# Mutating a nanobody against a bacterial EndoU nuclease

The target is an EndoU nuclease family protein from Anoxybacillus amylolyticus.

Target sequence: MFPKHMGEGEIKNLIMESVEKGKIRTKHPDGTMEYVYNPNKYGISEMITVVSKDGIIRTSYPIKGSSAVTKK

Starting nanobody, numbered sequentially along the chain: EVQLVESGGGVVQPGGSLRLSCVASRISVSKQIMAWYRQTPGNQRDWLATIFIGGVTNYADSVKGRFTVSRDNAKNTVYLQMNSLRPEDTALYYCRDNLDDYWGQGTLVTVSS

Folding the sequences together gives this model.
Amino acid sequence: MFPKHMGEGEIKNLIMESVEKGKIRTKHPDGTMEYVYNPNKYGISEMITVVSKDGIIRTSYPIKGSSAVTKK
Amino acid sequence: EVQLVESGGGVVQPGGSLRLSCVASRISVSKQIMAWYRQTPGNQRDWLATIFIGGVTNYADSVKGRFTVSRDNAKNTVYLQMNSLRPEDTALYYCRDNLDDYWGQGTLVTVSS
């Protein structure tokens, strides 16, 4: 989950950036692709964006540097 | 406002070829995931082909080997080259910007003997 201080526009822009500048780490048999991206901003060091075969972003989430998302 | 305008549709015999064009405004096709869909009456739009940022392409099984998606960044245009056309390819063809969810108006392709 993205940090709460990020606006919807900032999140959308970051997700688009992750597909533009990231690298495909995994290609699944059904054509689903996982992009890995290191934005090094917003408290996020690494994030995943999952894109289906047809090019639709299905989900995106931080995997490193998002400790605020896991705490109350 | 973003606009996507398709053209190049028409009537063609089976086995024939057509090239569809999708001219974009207010976005750069090189910075978007651009896709082609088609629709027959009473059915949902079917995905056909996608060109990703950087030029990677994917195709639906029904058109793989017959259709090719490409783009010309200088003309801000996406193409769908359709070869070996069949009567079942008759449909309204749409261009889409999948990242920002914009659709074109469609261009009609009719394949008949």

All structures and binding outcomes here are computed rather than measured.

## Round 1: A35K

Between the starting design and its A35K variant, the better predicted binder is the start, which remains the working design. A35 in CDR1 only grazes target D54. Lysine could in principle pair with that aspartate, but the variant cannot be placed reliably, perhaps for lack of room.

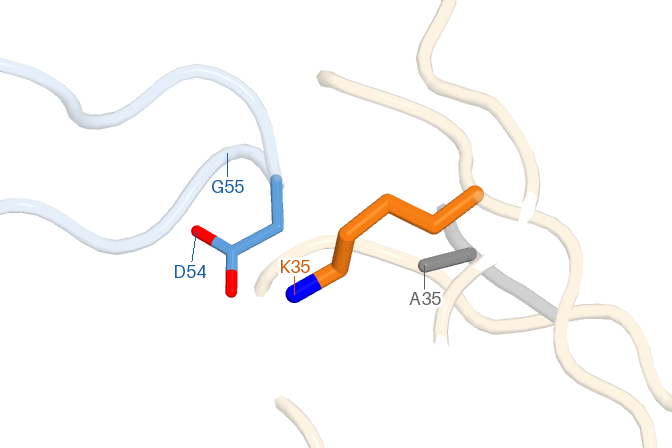
A35K is shown with the old side chain in gray, the new one in orange, and target D54 and G55 in blue. Here and below, any dashes link polar atoms that lie close in one sampled model; a bond that most other predictions lack is treated as absent in the text.

## Round 2: A35H and N98Y

The predicted change in binding for A35H with N98Y is a large decrease. N98 in CDR3 hydrogen-bonds to the backbone of target D54 and rests against target I56. With both side chains enlarged, no dependable pose emerges, and neither mutation can be blamed alone.

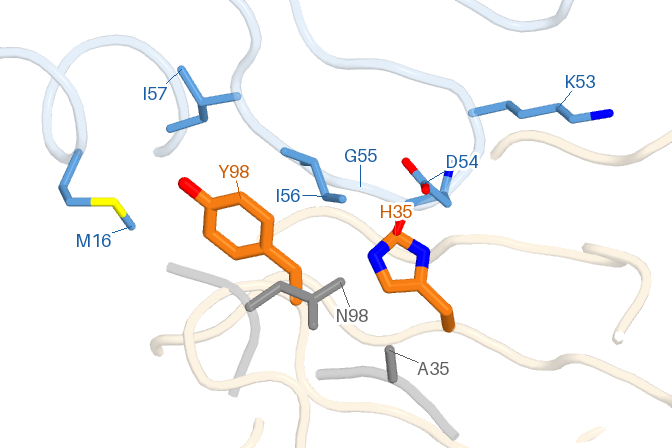
A35H and N98Y are shown with target M16 and K53 through I57.

## Round 3: D100G

In the modelled complex, D100G binds more favorably than the working design, and it is carried forward. This CDR3 position gives up a salt bridge to target K12, and glycine makes no lasting contact in its place. Elsewhere, binder Y59 gains a backbone hydrogen bond to target K53. Glycine may let the nanobody settle differently, though the local contacts do not explain the gain.

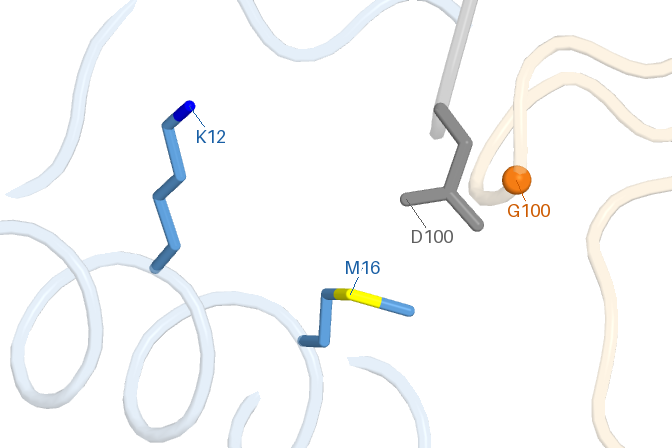
D100G is shown with target K12 and M16.

## Round 4: F52M and N58W

F52M with N58W is predicted to bind far more loosely than the working design. In CDR2, F52 lies against target M33 and G55, while N58 hydrogen-bonds to target K27 and the K53 backbone. The variant has no trustworthy pose, which could reflect the lost aromatic ring, the bulky tryptophan or both.

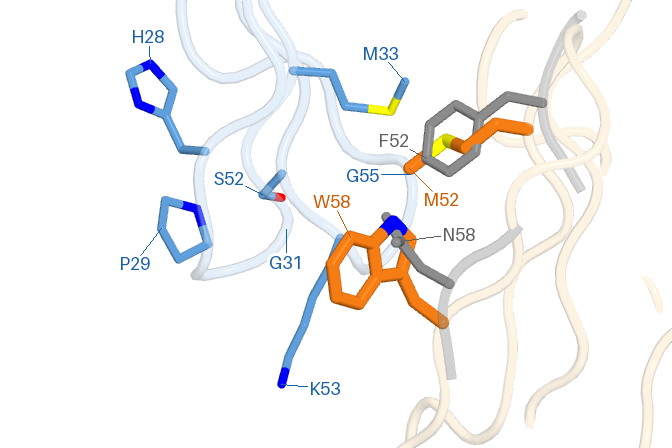
F52M and N58W are shown with target residues including M33, K53 and G55.

## Round 5: V56A

Under V56A, predicted binding is essentially unaffected, and the working design keeps valine. V56 in CDR2 sits against target I24 and M33, which alanine only brushes. That hydrophobic contact apparently contributes little.

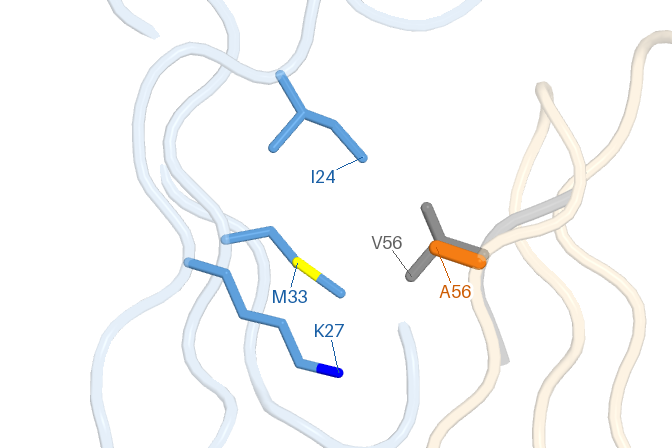
V56A is shown with target I24, K27 and M33.

## Round 6: T50H

Of the working design and the T50H variant, the working design is by far the better predicted binder. T50 in CDR2 tucks against target D54 and hydrogen-bonds to its backbone. The histidine variant finds no reliable placement, suggesting that a ring is too large for this spot.

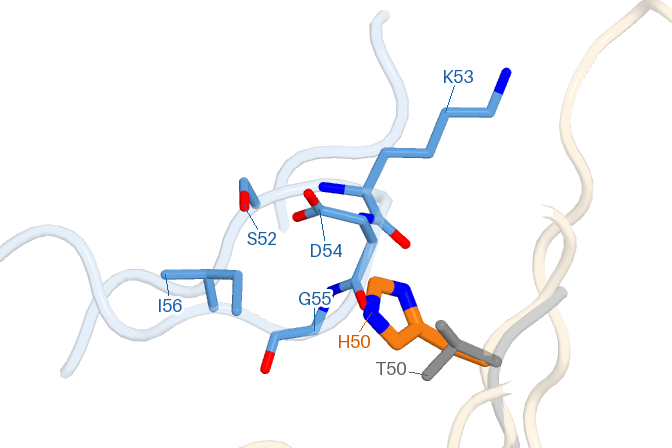
T50H, laid onto the earlier design's pose, is shown with target S52 through I56.

## Round 7: I53P

For I53P, predicted binding increases, so proline joins the working design. Both residues at this CDR2 position contact target V19 and E20, and the differences lie elsewhere. Binder I33 reaches target M16, binder N98 adds a hydrogen bond to the target G55 backbone, and binder L99 trades target V19 for K12. Binder N58 loses its bond to target K27. Proline restricts the backbone and may hold the loop in a shape that seats the other residues better.

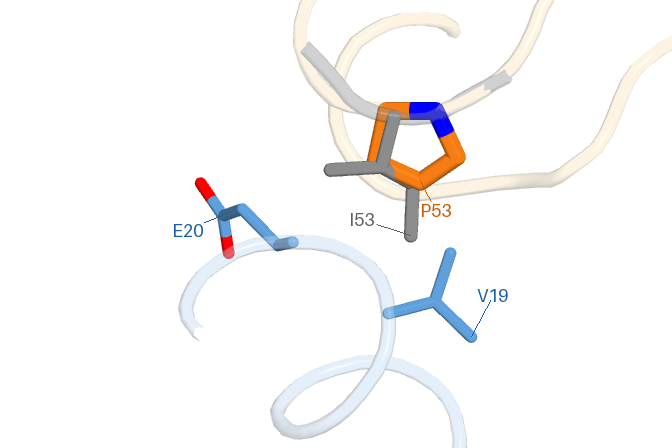
I53P is shown with target V19 and E20, with the old binder laid onto the new pose.

## Round 8: N98Y

The N98Y variant is predicted to bind less favorably than the working design. Asparagine hydrogen-bonds to the backbone of both target D54 and G55. Tyrosine leans on more of that loop but keeps only the D54 bond, so a compact polar fit seems to matter more than added surface.

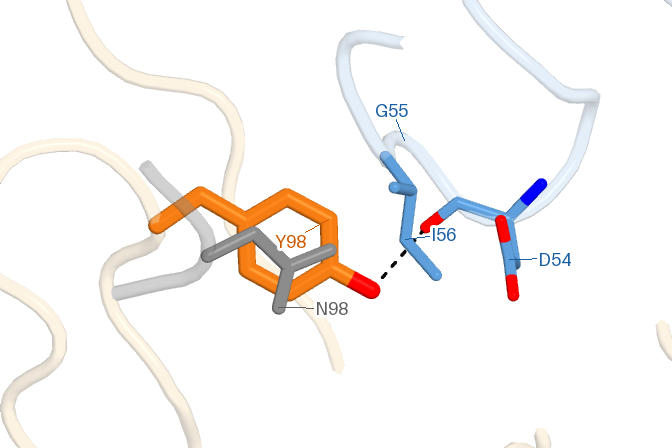
N98Y is shown with target D54, G55 and I56.

## Round 9: I33N and P53I

Much looser binding is expected from I33N with P53I. In CDR1, N33 gains a hydrogen bond to the target G55 backbone but loses isoleucine's contact with target M16. Position 53 still meets target V19 and E20. Binder F52 lets go of target V51, and target K53 loses its hydrogen bond to binder Y59 and its salt bridge to binder D61. Undoing the proline probably costs something, and a polar residue at 33 may add to that.

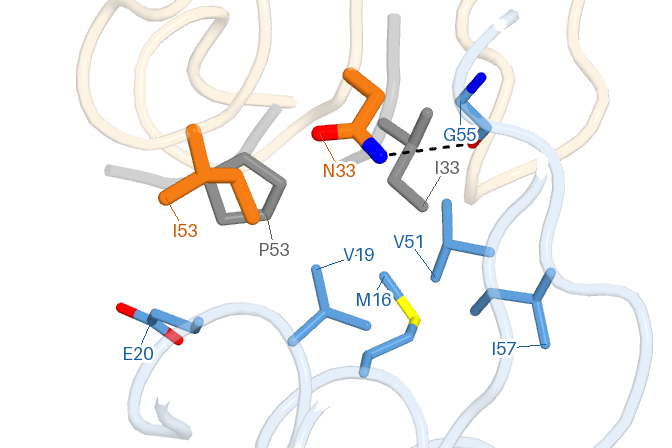
I33N and P53I are shown with target residues including M16, V19, E20 and G55.

## Round 10: S28T

With S28T, predicted binding stays about the same, and serine is kept. Neither residue at this CDR1 position touches the target consistently, which fits a neutral result.

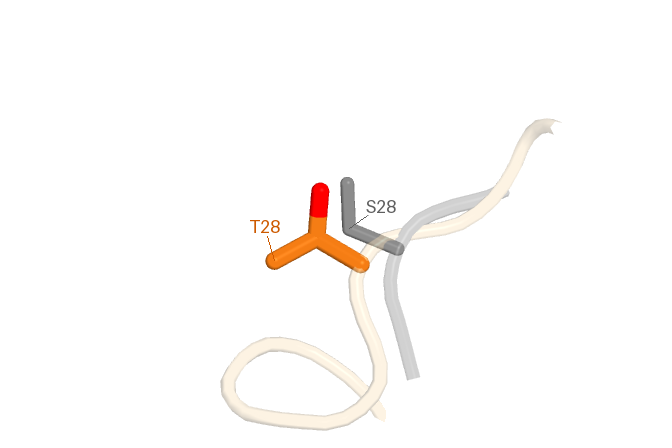
S28T is shown with no target residue close enough to draw.

## Round 11: S28T and P53I

Compared with the S28T and P53I variant, the working design is the better predicted binder. Position 28 still makes no stable contact, and I53 keeps target V19 and E20. Binder N58 regains target K27, but binder I33, F52 and N98 lose their links to target M16, V51 and G55, respectively. Since S28T alone is neutral, losing proline is the likely cause.

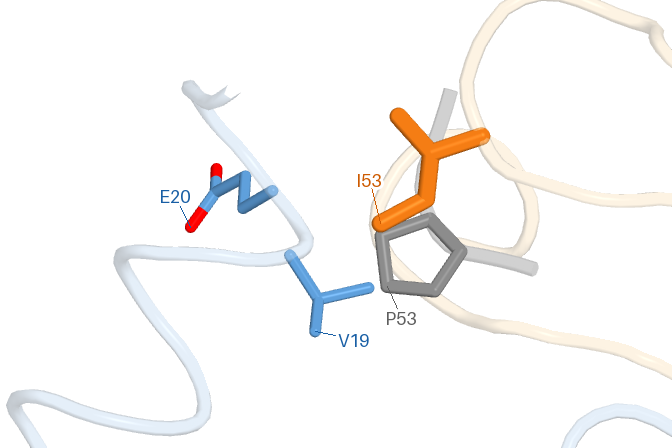
P53I is shown with target V19 and E20.

## Round 12: I33L and F52L

I33L with F52L gives a large decrease in computed binding. L33 keeps target M16 but moves from target G55 to I57. L52 holds only target M33, whereas phenylalanine also covers V51 and G55. Binder L99 loses target I15 as well. Both mutations preserve hydrophobicity, so shape probably matters at one or both sites.

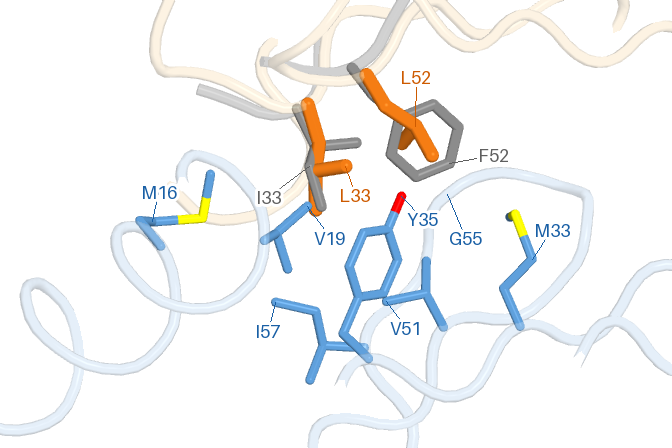
I33L and F52L are shown with target residues including M16, M33, V51, G55 and I57.

## Round 13: K31Y

In the modelled complex, K31Y is predicted to bind less favorably than the working design. K31 in CDR1 lies along target E20 and forms a salt bridge with it. Tyrosine merely skims target M16 and E20, and binder L99 loses target I15. The missing charge pair is a plausible reason.

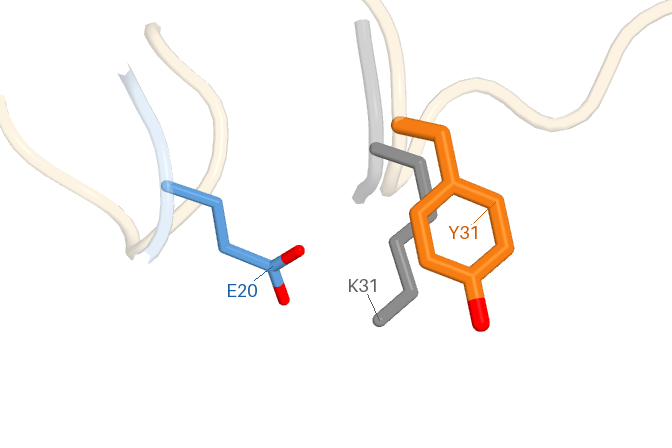
K31Y is shown with target E20.

## Round 14: T50S and G54R

T50S with G54R is predicted to bind more tightly, and both enter the working design. S50 keeps the hydrogen bond to the target D54 backbone, without threonine's packing. Where glycine has no lasting contact, R54 in CDR2 lies against target E20 and hydrogen-bonds to the backbone of E20 and G22. Binder W47 also gains a bond to the target D54 backbone, and binder P53 reaches target M16. Arginine's length and hydrogen-bond donors suit exposed carbonyls, but neither mutation is tested alone.

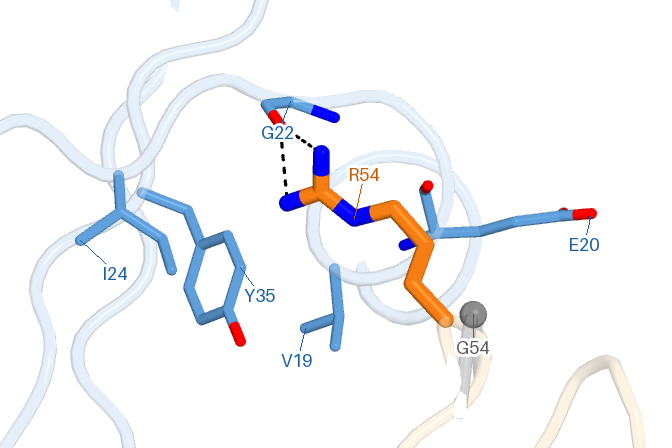
G54R is shown with target V19, E20, G22, I24 and Y35.

## Round 15: L99D

Under L99D, predicted binding is far worse. L99 in CDR3 nestles against target K12, I15 and M16 on the helix, plus loop residue I57. Aspartate retains only M16, which binder P53 now loses. A charge on this largely hydrophobic patch is probably costly, and no salt bridge to target K12 appears.

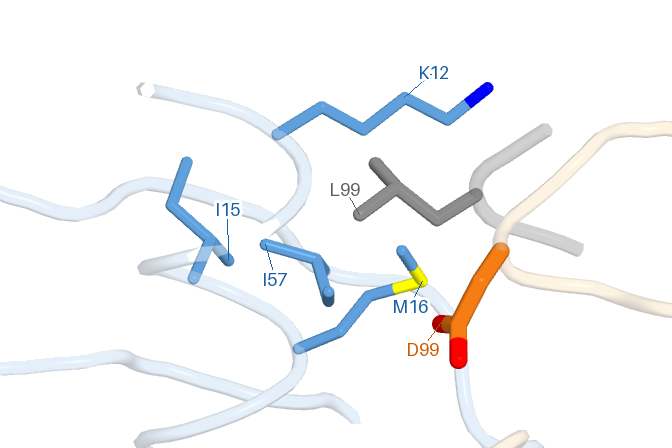
L99D is shown with target K12, I15, M16 and I57.

## Round 16: S50L and R54I

Against the S50L and R54I variant, the working design is much the better predicted binder. Neither new side chain can hydrogen-bond to the target backbone, as serine does at D54 and arginine at E20 and G22. No convincing pose results, and their separate costs are unknown.

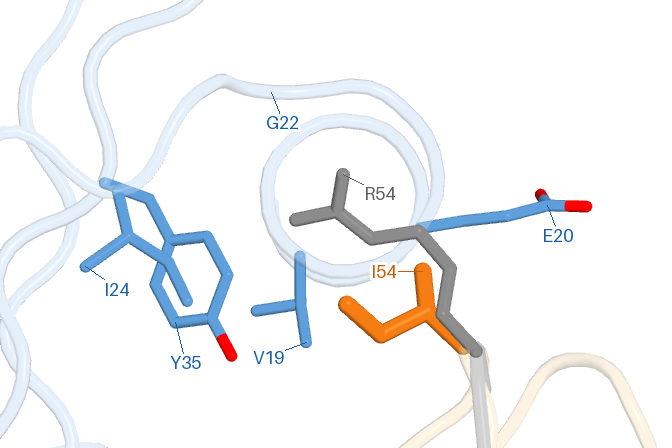
R54I, laid onto the earlier design's pose, is shown with target residues including E20 and G22.

## Round 17: S50Y

The computed effect of S50Y is a large decrease in binding. Tyrosine replaces a small side chain bonded to the target D54 backbone, and the complex cannot be modelled with confidence. Together with the histidine and leucine variants, this suggests a tight size limit.

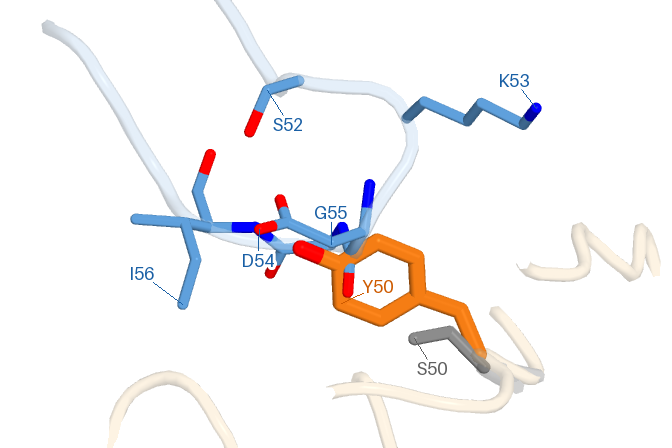
S50Y, laid onto the earlier design's pose, is shown with target S52 through I56.

## Round 18: I33R and G100Y

From the simulations, I33R with G100Y is expected to bind far less favorably than the working design. Binder I33 covers target M16, V19 and G55, while binder G100 scarcely reaches target K12. The variant's pose is uncertain, so charge at 33 and bulk at 100 are only candidate explanations.

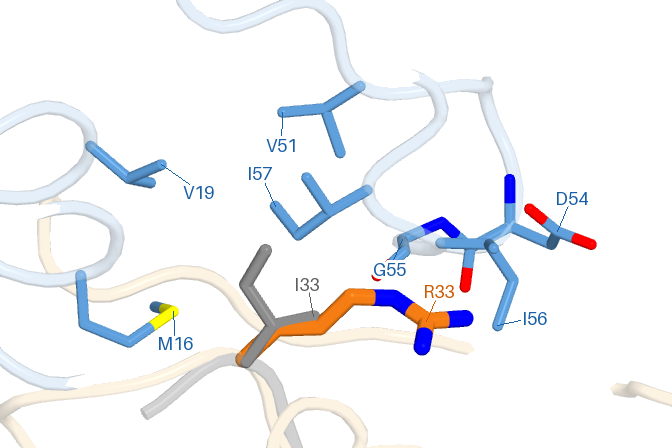
I33R, laid onto the earlier design's pose, is shown with target residues including M16, V19 and G55.

## Round 19: P53H and N98R

P53H with N98R is predicted to be far looser, so the working design stands. H53 hydrogen-bonds to target Y35 and the V19 backbone but drops proline's contacts with target M16 and E20. R98 keeps the backbone bond to target D54 and loses the one to G55. The pose shifts, bringing new contacts for binder F52 and V56. However, binder I33 loses target M16, and binder W47 and R54 lose their bonds to target D54 and E20, respectively. The new contacts apparently fail to compensate.

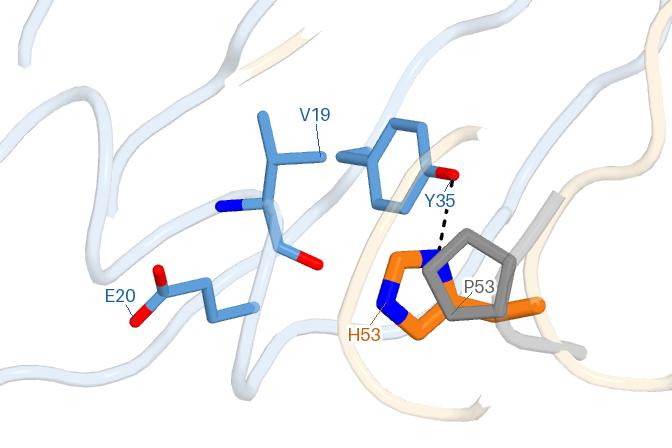
P53H is shown with target V19, E20 and Y35, with the old binder laid onto the new pose.

## What this target wants from a binder

The best design overall carries T50S, I53P, G54R and D100G. It has a confidently modelled interface and is predicted to bind far better than the start.

Final sequence: EVQLVESGGGVVQPGGSLRLSCVASRISVSKQIMAWYRQTPGNQRDWLASIFPRGVTNYADSVKGRFTVSRDNAKNTVYLQMNSLRPEDTALYYCRDNLGDYWGQGTLVTVSS

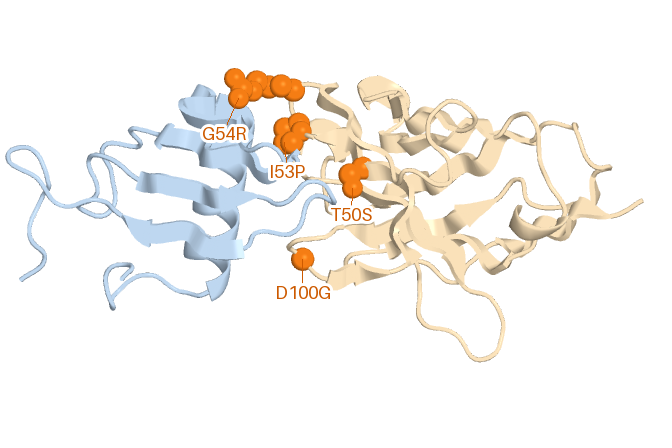
The final complex is shown with the target in pale blue, the binder in pale orange and the side chains that differ from the start as orange spheres.

The predictions favor compact polar residues against the target's K53 to I57 loop. Serine or threonine at binder position 50 and asparagine at 98 hydrogen-bond to its backbone. Binder W47, N58 and Y59 add further hydrogen bonds, and binder D61 pairs with target K53.

Against the target's hydrophobic residues, the predictions favor binder I33 on M16 and V19, binder F52 on M33 and V51, and binder L99 on I15, M16 and I57. Near target E20 they favor binder K31 and, as tested alongside S50, R54. Proline at binder position 53 and glycine at 100 probably help through loop shape, while positions 28 and 56 tolerate the small changes tried.

The modelled results argue against large residues at binder position 50, lysine at 35, tyrosine at 31 or 98, and aspartate at 99. Replacing binder I33 or F52 also looks risky, although those mutations are only tested in pairs.